Engineer: A tryptophan on one of the target's strands offers its broad ring to a helical minibinder. The target is a PadR family transcriptional regulator from Draconibacterium.

Target: MHKISKELMGASSIPIILSILKKGDSYGYQIMGQLRELSKGRIEWKEGSLYPVLKKLENAGLIKSYWKIEGSQRPRKYYKLLDKGGKALKREKDDWDLMQSIFIKLWDTQESST

Starting binder: SEEEEEEELEEEFDKLIEQFDYYEEEADKLVNKDELDAKIMKAFRLFVKLKQNKDEDEEVREKLYKRFKKALKDLKKAFKAEIEAEEEEED

Co-folded model of the target and the binder:
């Protein structure tokens, strides 16, 4: 059974989180659920692995958190993408696009040489 | 330091809410949802009061801190009881 490496998961967590928050404010469980859905259950954060990354992103000024009480329910901690986070996401996308383009060329060349 | 202790308690509250978010969405039902929501709101109100009164007298802040710490302890106990009650009702 294939698992994404911890190194690749770690490197991809930041652009994944920032991309999710660019679409709208969200809270931890909802962020995890979106990745699970996008990956069709193949990739997940565990609860303990997402929160440290969110804290790191907030400390770096890329996102901010706030408490929201919906109706008479209880509070949830939401996260919002900040302008600095949007700029960081653009750089992440450019870097990942470059890597993808390199892999495509290397793998297509290997197939073509048959 | 006292600021470090307050930050640790606030992070504990954050973590507990994240754990509760998990449980609430994953469980078929909550046996004691109203009690849990009430305890969360009580702890949250004290959390907000503590942050709003950063510049208050040390004695006032110490009393708020103790109330928040107790409210958080009560919430943890209620959450643990919820998990155990859910397991027993599976029968």

Analyst: That is the target's Trp67, and the site also includes Tyr29, Tyr51 and Arg74. All structures and binding outcomes here are computed predictions, not measurements.

Engineer: The template is the best design so far, initially the starting binder. In its first helix, Ile17 rests on the target's Trp67 and Glu18 on Tyr51. Does Ile17Val/Glu18Phe help or harm?

Analyst: It helps predicted binding and becomes the template. Val17 still meets Trp67, while Phe18 lies against the target's Gly28, Leu50, Tyr51 and Leu54. A ring probably suits this largely nonpolar patch better than a carboxylate, though neither edit appears alone.

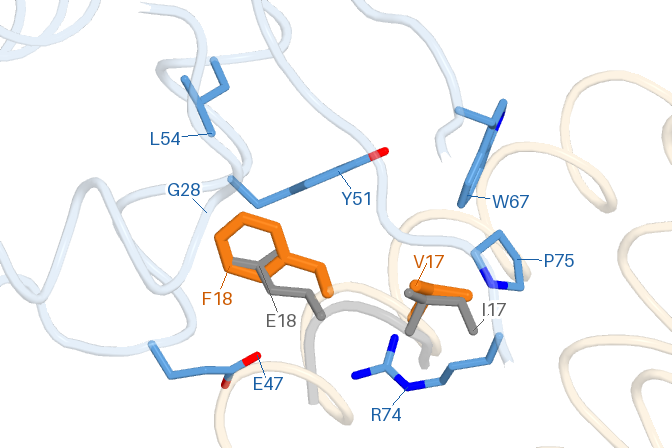
Ile17Val/Glu18Phe near the target's Tyr51, Leu54 and Trp67, with old side chains gray, new ones orange and target residues blue. These views use one predicted model apiece and draw its polar contacts as dashes; the text counts only contacts that most of the models share.

Engineer: Ile40, in the binder's second helix, touches the target's Arg74 and Pro75. Does Ile40Glu gain or lose affinity?

Analyst: It loses a great deal of predicted affinity. Glu40 forms a salt bridge with Arg74 and still touches Pro75, but apparently that cannot replace a hydrophobic side chain against this loop.

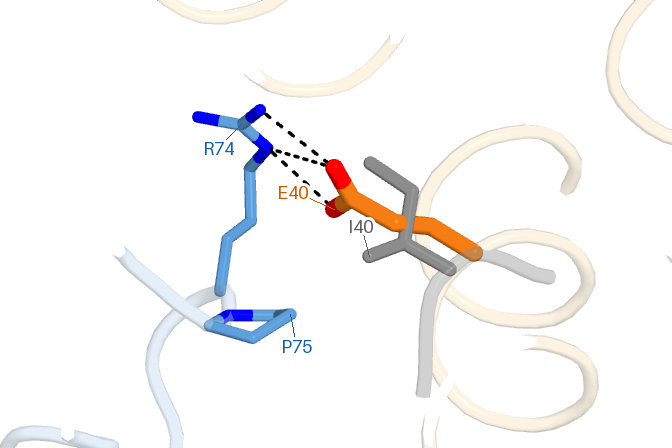
Ile40Glu beside the target's Arg74 and Pro75.

Engineer: The binder's Glu10 has no stable contact with the target. Is Glu10Ser a better binder?

Analyst: No, they are predicted to be on par, so the template stays. Serine makes no lasting contact either.

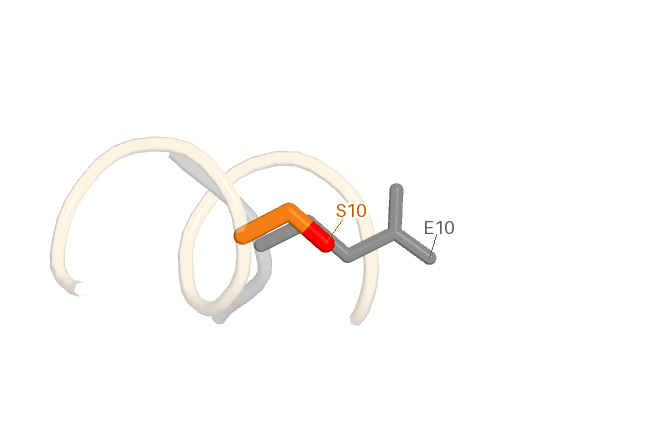
Glu10Ser, with no target residue close enough to draw.

Engineer: The binder's Phe20 leans on the target's Arg74. Is Phe20Asn worse?

Analyst: Yes, far worse in the prediction. Asn20 hydrogen-bonds to Arg74, but the binder's Ile40 loses Arg74 and its Met41 loses Pro75. The second helix may sit less well against the loop.

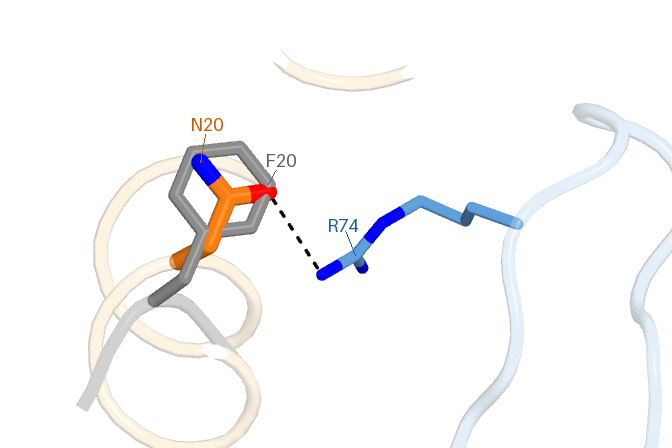
Phe20Asn beside the target's Arg74.

Engineer: The binder's Asp14 touches the target's Tyr51 and forms a salt bridge with Lys77. Which binds more strongly, Asp14Glu or the template?

Analyst: Neither; their predicted binding looks equivalent, and the template stands. The longer acid keeps the bridge, hydrogen-bonds to Tyr51 and reaches Trp67, with no evident benefit.

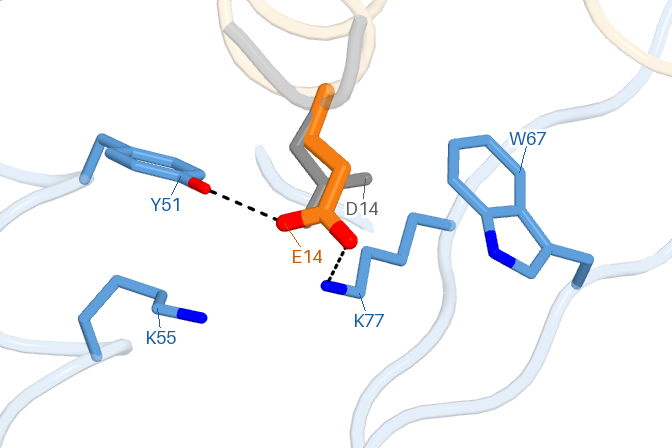
Asp14Glu among the target's Tyr51, Lys55, Trp67 and Lys77.

Engineer: The binder's Phe13 sits against the target's Trp67. Does Phe13Leu help or harm?

Analyst: It is predicted to help, and it is carried forward. Leu13 stays on Trp67. The binder's Glu10 now touches and hydrogen-bonds to that tryptophan, and takes over the Lys77 salt bridge from Asp14. The smaller side chain plausibly lets Glu10 settle in.

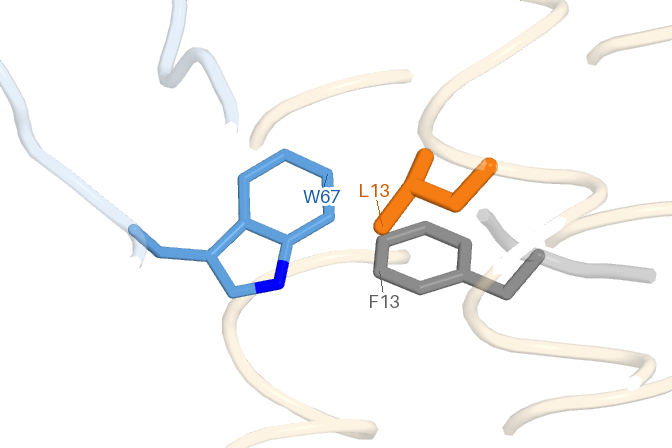
Phe13Leu against the target's Trp67.

Engineer: With Glu10 so placed, the binder's Asp14 hydrogen-bonds to the target's Tyr51 and Tyr79. Does Glu10Ser/Asp14Glu gain or lose affinity?

Analyst: Predicted affinity falls sharply. Ser10 gives up the Trp67 and Lys77 contacts. Glu14 pairs with the target's Lys55 and Lys77, but loses the Tyr79 bond and nears the like-charged Glu58. Each edit was neutral on the previous template, so either the combination matters or Leu13 has changed what these positions need.

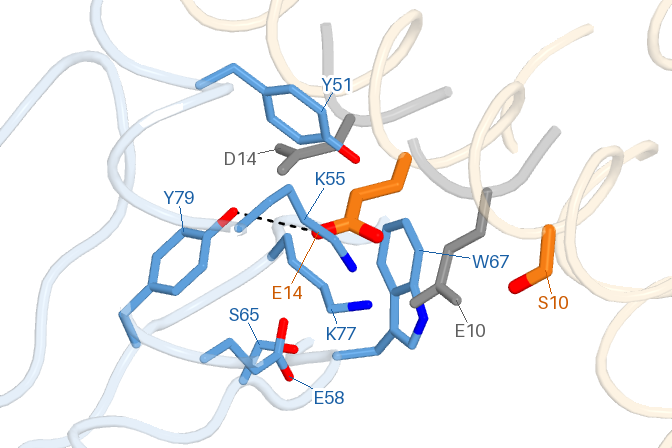
Glu10Ser/Asp14Glu near the target's Tyr51, Lys55, Glu58, Trp67, Lys77 and Tyr79.

Engineer: The binder's Lys15 lies along the target's Glu47 and Tyr51. Is Lys15Arg a better binder?

Analyst: No, the prediction puts them level, and Lys15 stays. Arginine keeps those contacts and adds a salt bridge with Glu47, which may be worth little in competition with water.

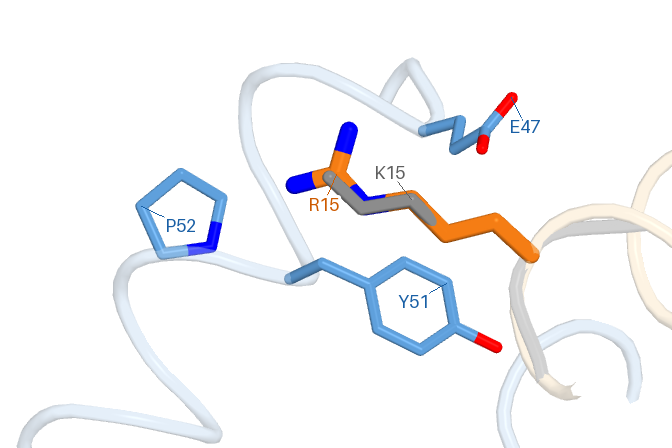
Lys15Arg near the target's Glu47, Tyr51 and Pro52.

Engineer: The binder's Phe20 touches the target's Arg74, and its Phe44 meets Trp67, Ile69 and Pro75. Is Phe20Ser/Phe44His worse?

Analyst: No, predicted binding is comparable, leaving the template unchanged. Ser20 still touches Arg74. His44 keeps the same partners, presumably because its flat ring can stand in for phenylalanine.

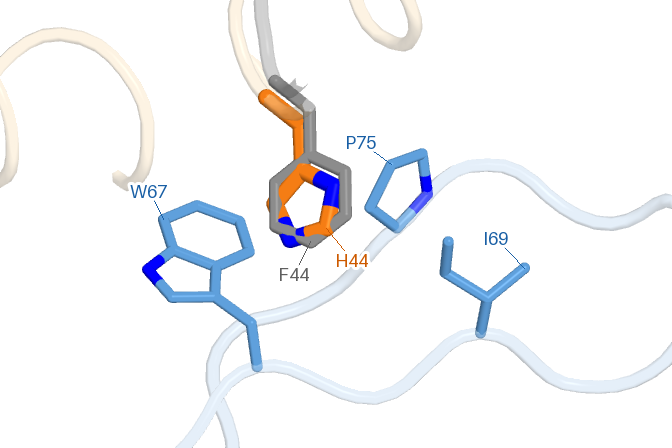
Phe44His among the target's Trp67, Ile69 and Pro75.

Engineer: How does Phe20Ser alone, removing that ring from Arg74, rank against the template?

Analyst: They look equivalent in the model, so Phe20 remains. Serine only grazes Arg74, while the binder's Val17 picks up the target's Arg76. The ring therefore seems dispensable here, and the contacts do not fully explain why asparagine fared so badly on the earlier template.

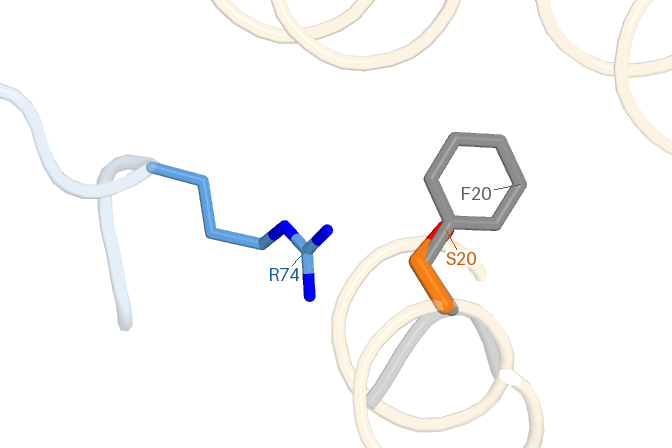
Phe20Ser beside the target's Arg74.

Engineer: The binder's Leu13 rests on the target's Trp67, and its Lys33 sits near the similarly positive Arg74. Does Leu13Trp/Lys33Ala help or harm?

Analyst: It harms predicted binding severely. Ala33 removes the close like charge and Trp13 still meets Trp67, but Glu10 loses its hold on Trp67 and Lys77. That echoes the arrangement with Phe13, so I suspect bulk at position 13, although Lys33Ala cannot be ruled out.

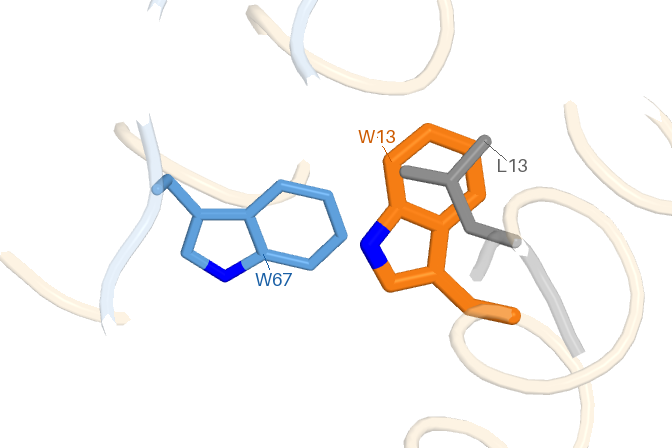
Leu13Trp against the target's Trp67.

Engineer: Take the binder's Lys15, on Glu47 and Tyr51, together with Phe44, on Trp67, Ile69 and Pro75. Does Lys15Arg/Phe44His gain or lose affinity?

Analyst: The modelled loss is large. The binder shifts position: Arg15 keeps only Tyr51, His44 moves to Arg74, and Glu10 lets go of Trp67 and Lys77. Both edits appeared in neutral designs, histidine alongside Ser20, so tolerated changes need not combine safely.

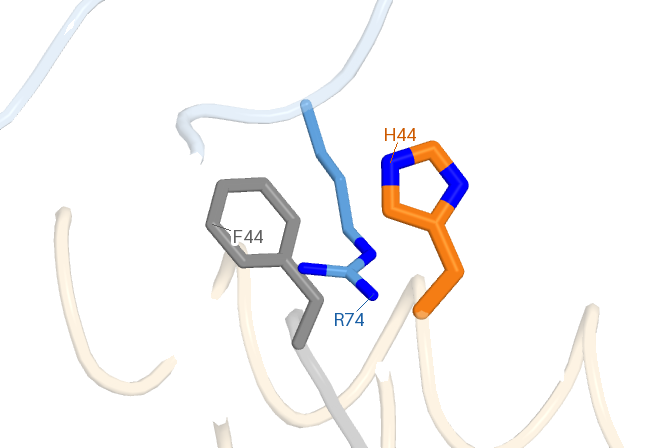
Phe44His near the target's Arg74, with the old binder laid onto the new pose.

Engineer: The binder's Gln19 hydrogen-bonds to the target's Glu47, and its Glu25 touches Tyr29. Is Gln19Arg/Glu25Asp a better binder?

Analyst: No, they are expected to bind about equally, and the template holds. Arg19 forms a salt bridge with Glu47, and Asp25 hydrogen-bonds to Tyr29. These probably just exchange one adequate set of polar contacts for another.

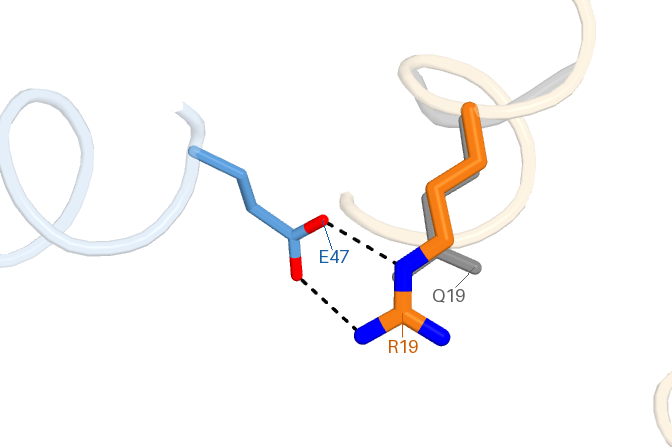
Gln19Arg beside the target's Glu47.

Engineer: Glu3, near the start of the binder's first helix, makes no persistent target contact. Is Glu3Asp worse?

Analyst: No, it is comparable in the prediction and is not adopted. Aspartate keeps the charge and likewise stays clear of the target.

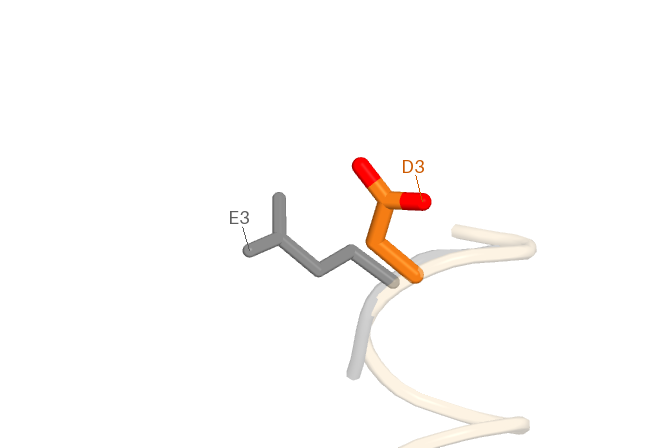
Glu3Asp, with no target residue near enough to show.

Engineer: The binder's Glu25 and Glu26 both touch the target's Tyr29, with Glu26 hydrogen-bonding to it and pairing with Arg36. Which binds more strongly, Glu25Gln/Glu26Tyr or the template?

Analyst: Neither, by prediction, so the glutamates stay. Gln25 hydrogen-bonds to the backbone of Tyr29, while Tyr26 lies against the target's Met32, Arg36 and Glu44. The new packing may merely offset the lost salt bridges, including one between the binder's Glu11 and the target's Lys55.

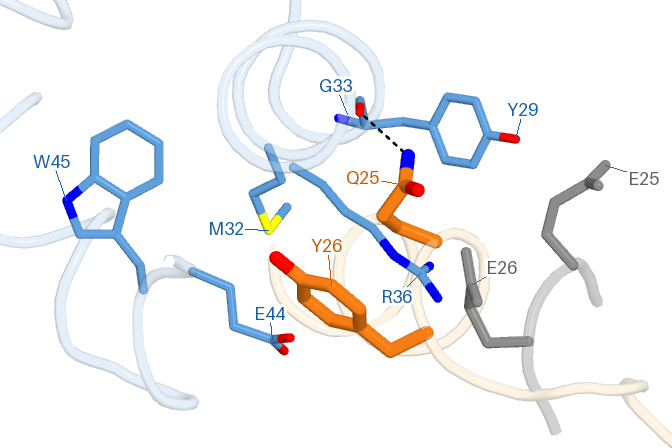
Glu25Gln/Glu26Tyr near the target's Tyr29, Met32, Arg36 and Glu44.

Engineer: The binder's Glu10 hydrogen-bonds to the target's Trp67 and pairs with Lys77. Does Glu10Gln help or harm?

Analyst: It does great harm to predicted binding. Gln10 holds neither partner, and the binder's Asp14 regains its Lys77 bridge but loses Trp67 and Tyr79. Glutamine is nearly the same size, so the charge probably anchors this position once Leu13 is present. That fits serine being harmless while Glu10 was unengaged.

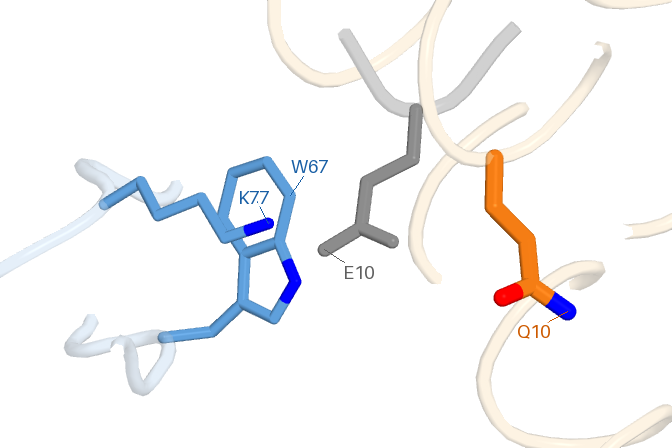
Glu10Gln beside the target's Trp67 and Lys77.

Engineer: Which design is best overall, and what does this target want?

Analyst: Phe13Leu/Ile17Val/Glu18Phe, which has a confidently modelled interface and is predicted to bind better than the starting binder.

Final binder: SEEEEEEELEEELDKLVFQFDYYEEEADKLVNKDELDAKIMKAFRLFVKLKQNKDEDEEVREKLYKRFKKALKDLKKAFKAEIEAEEEEED

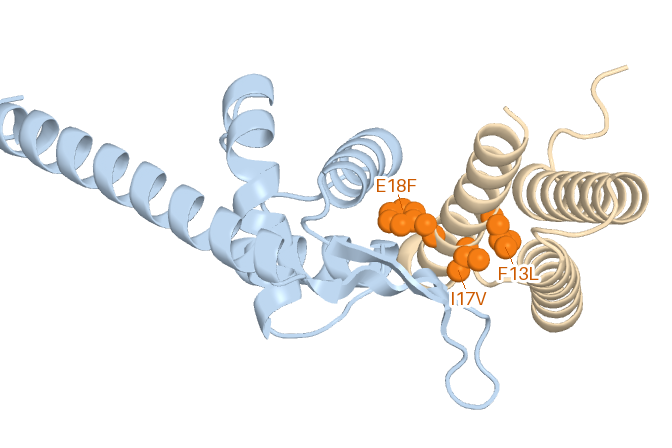
The whole final complex, with the target pale blue, the binder pale orange and side chains that differ from the start as orange spheres.

Analyst: The predictions favor leucine at binder position 13 against the target's Trp67, with glutamate at 10 reaching Trp67 and Lys77, and Asp14 bonding to Tyr51 and Tyr79. They favor phenylalanine at 18 near Tyr51, seen only together with Val17. On the second helix, they support hydrophobic Ile40 against Arg74 and Pro75, with Phe44 the safer ring beside Trp67 and Ile69. Binder positions 19, 25 and 26 look more forgiving.

They argue against large aromatics at 13, removing the charge at 10 alongside Leu13, glutamate at 40, asparagine at 20, and pairing Arg15 with His44. An added salt bridge or hydrogen bond is not enough by itself to promise stronger predicted binding.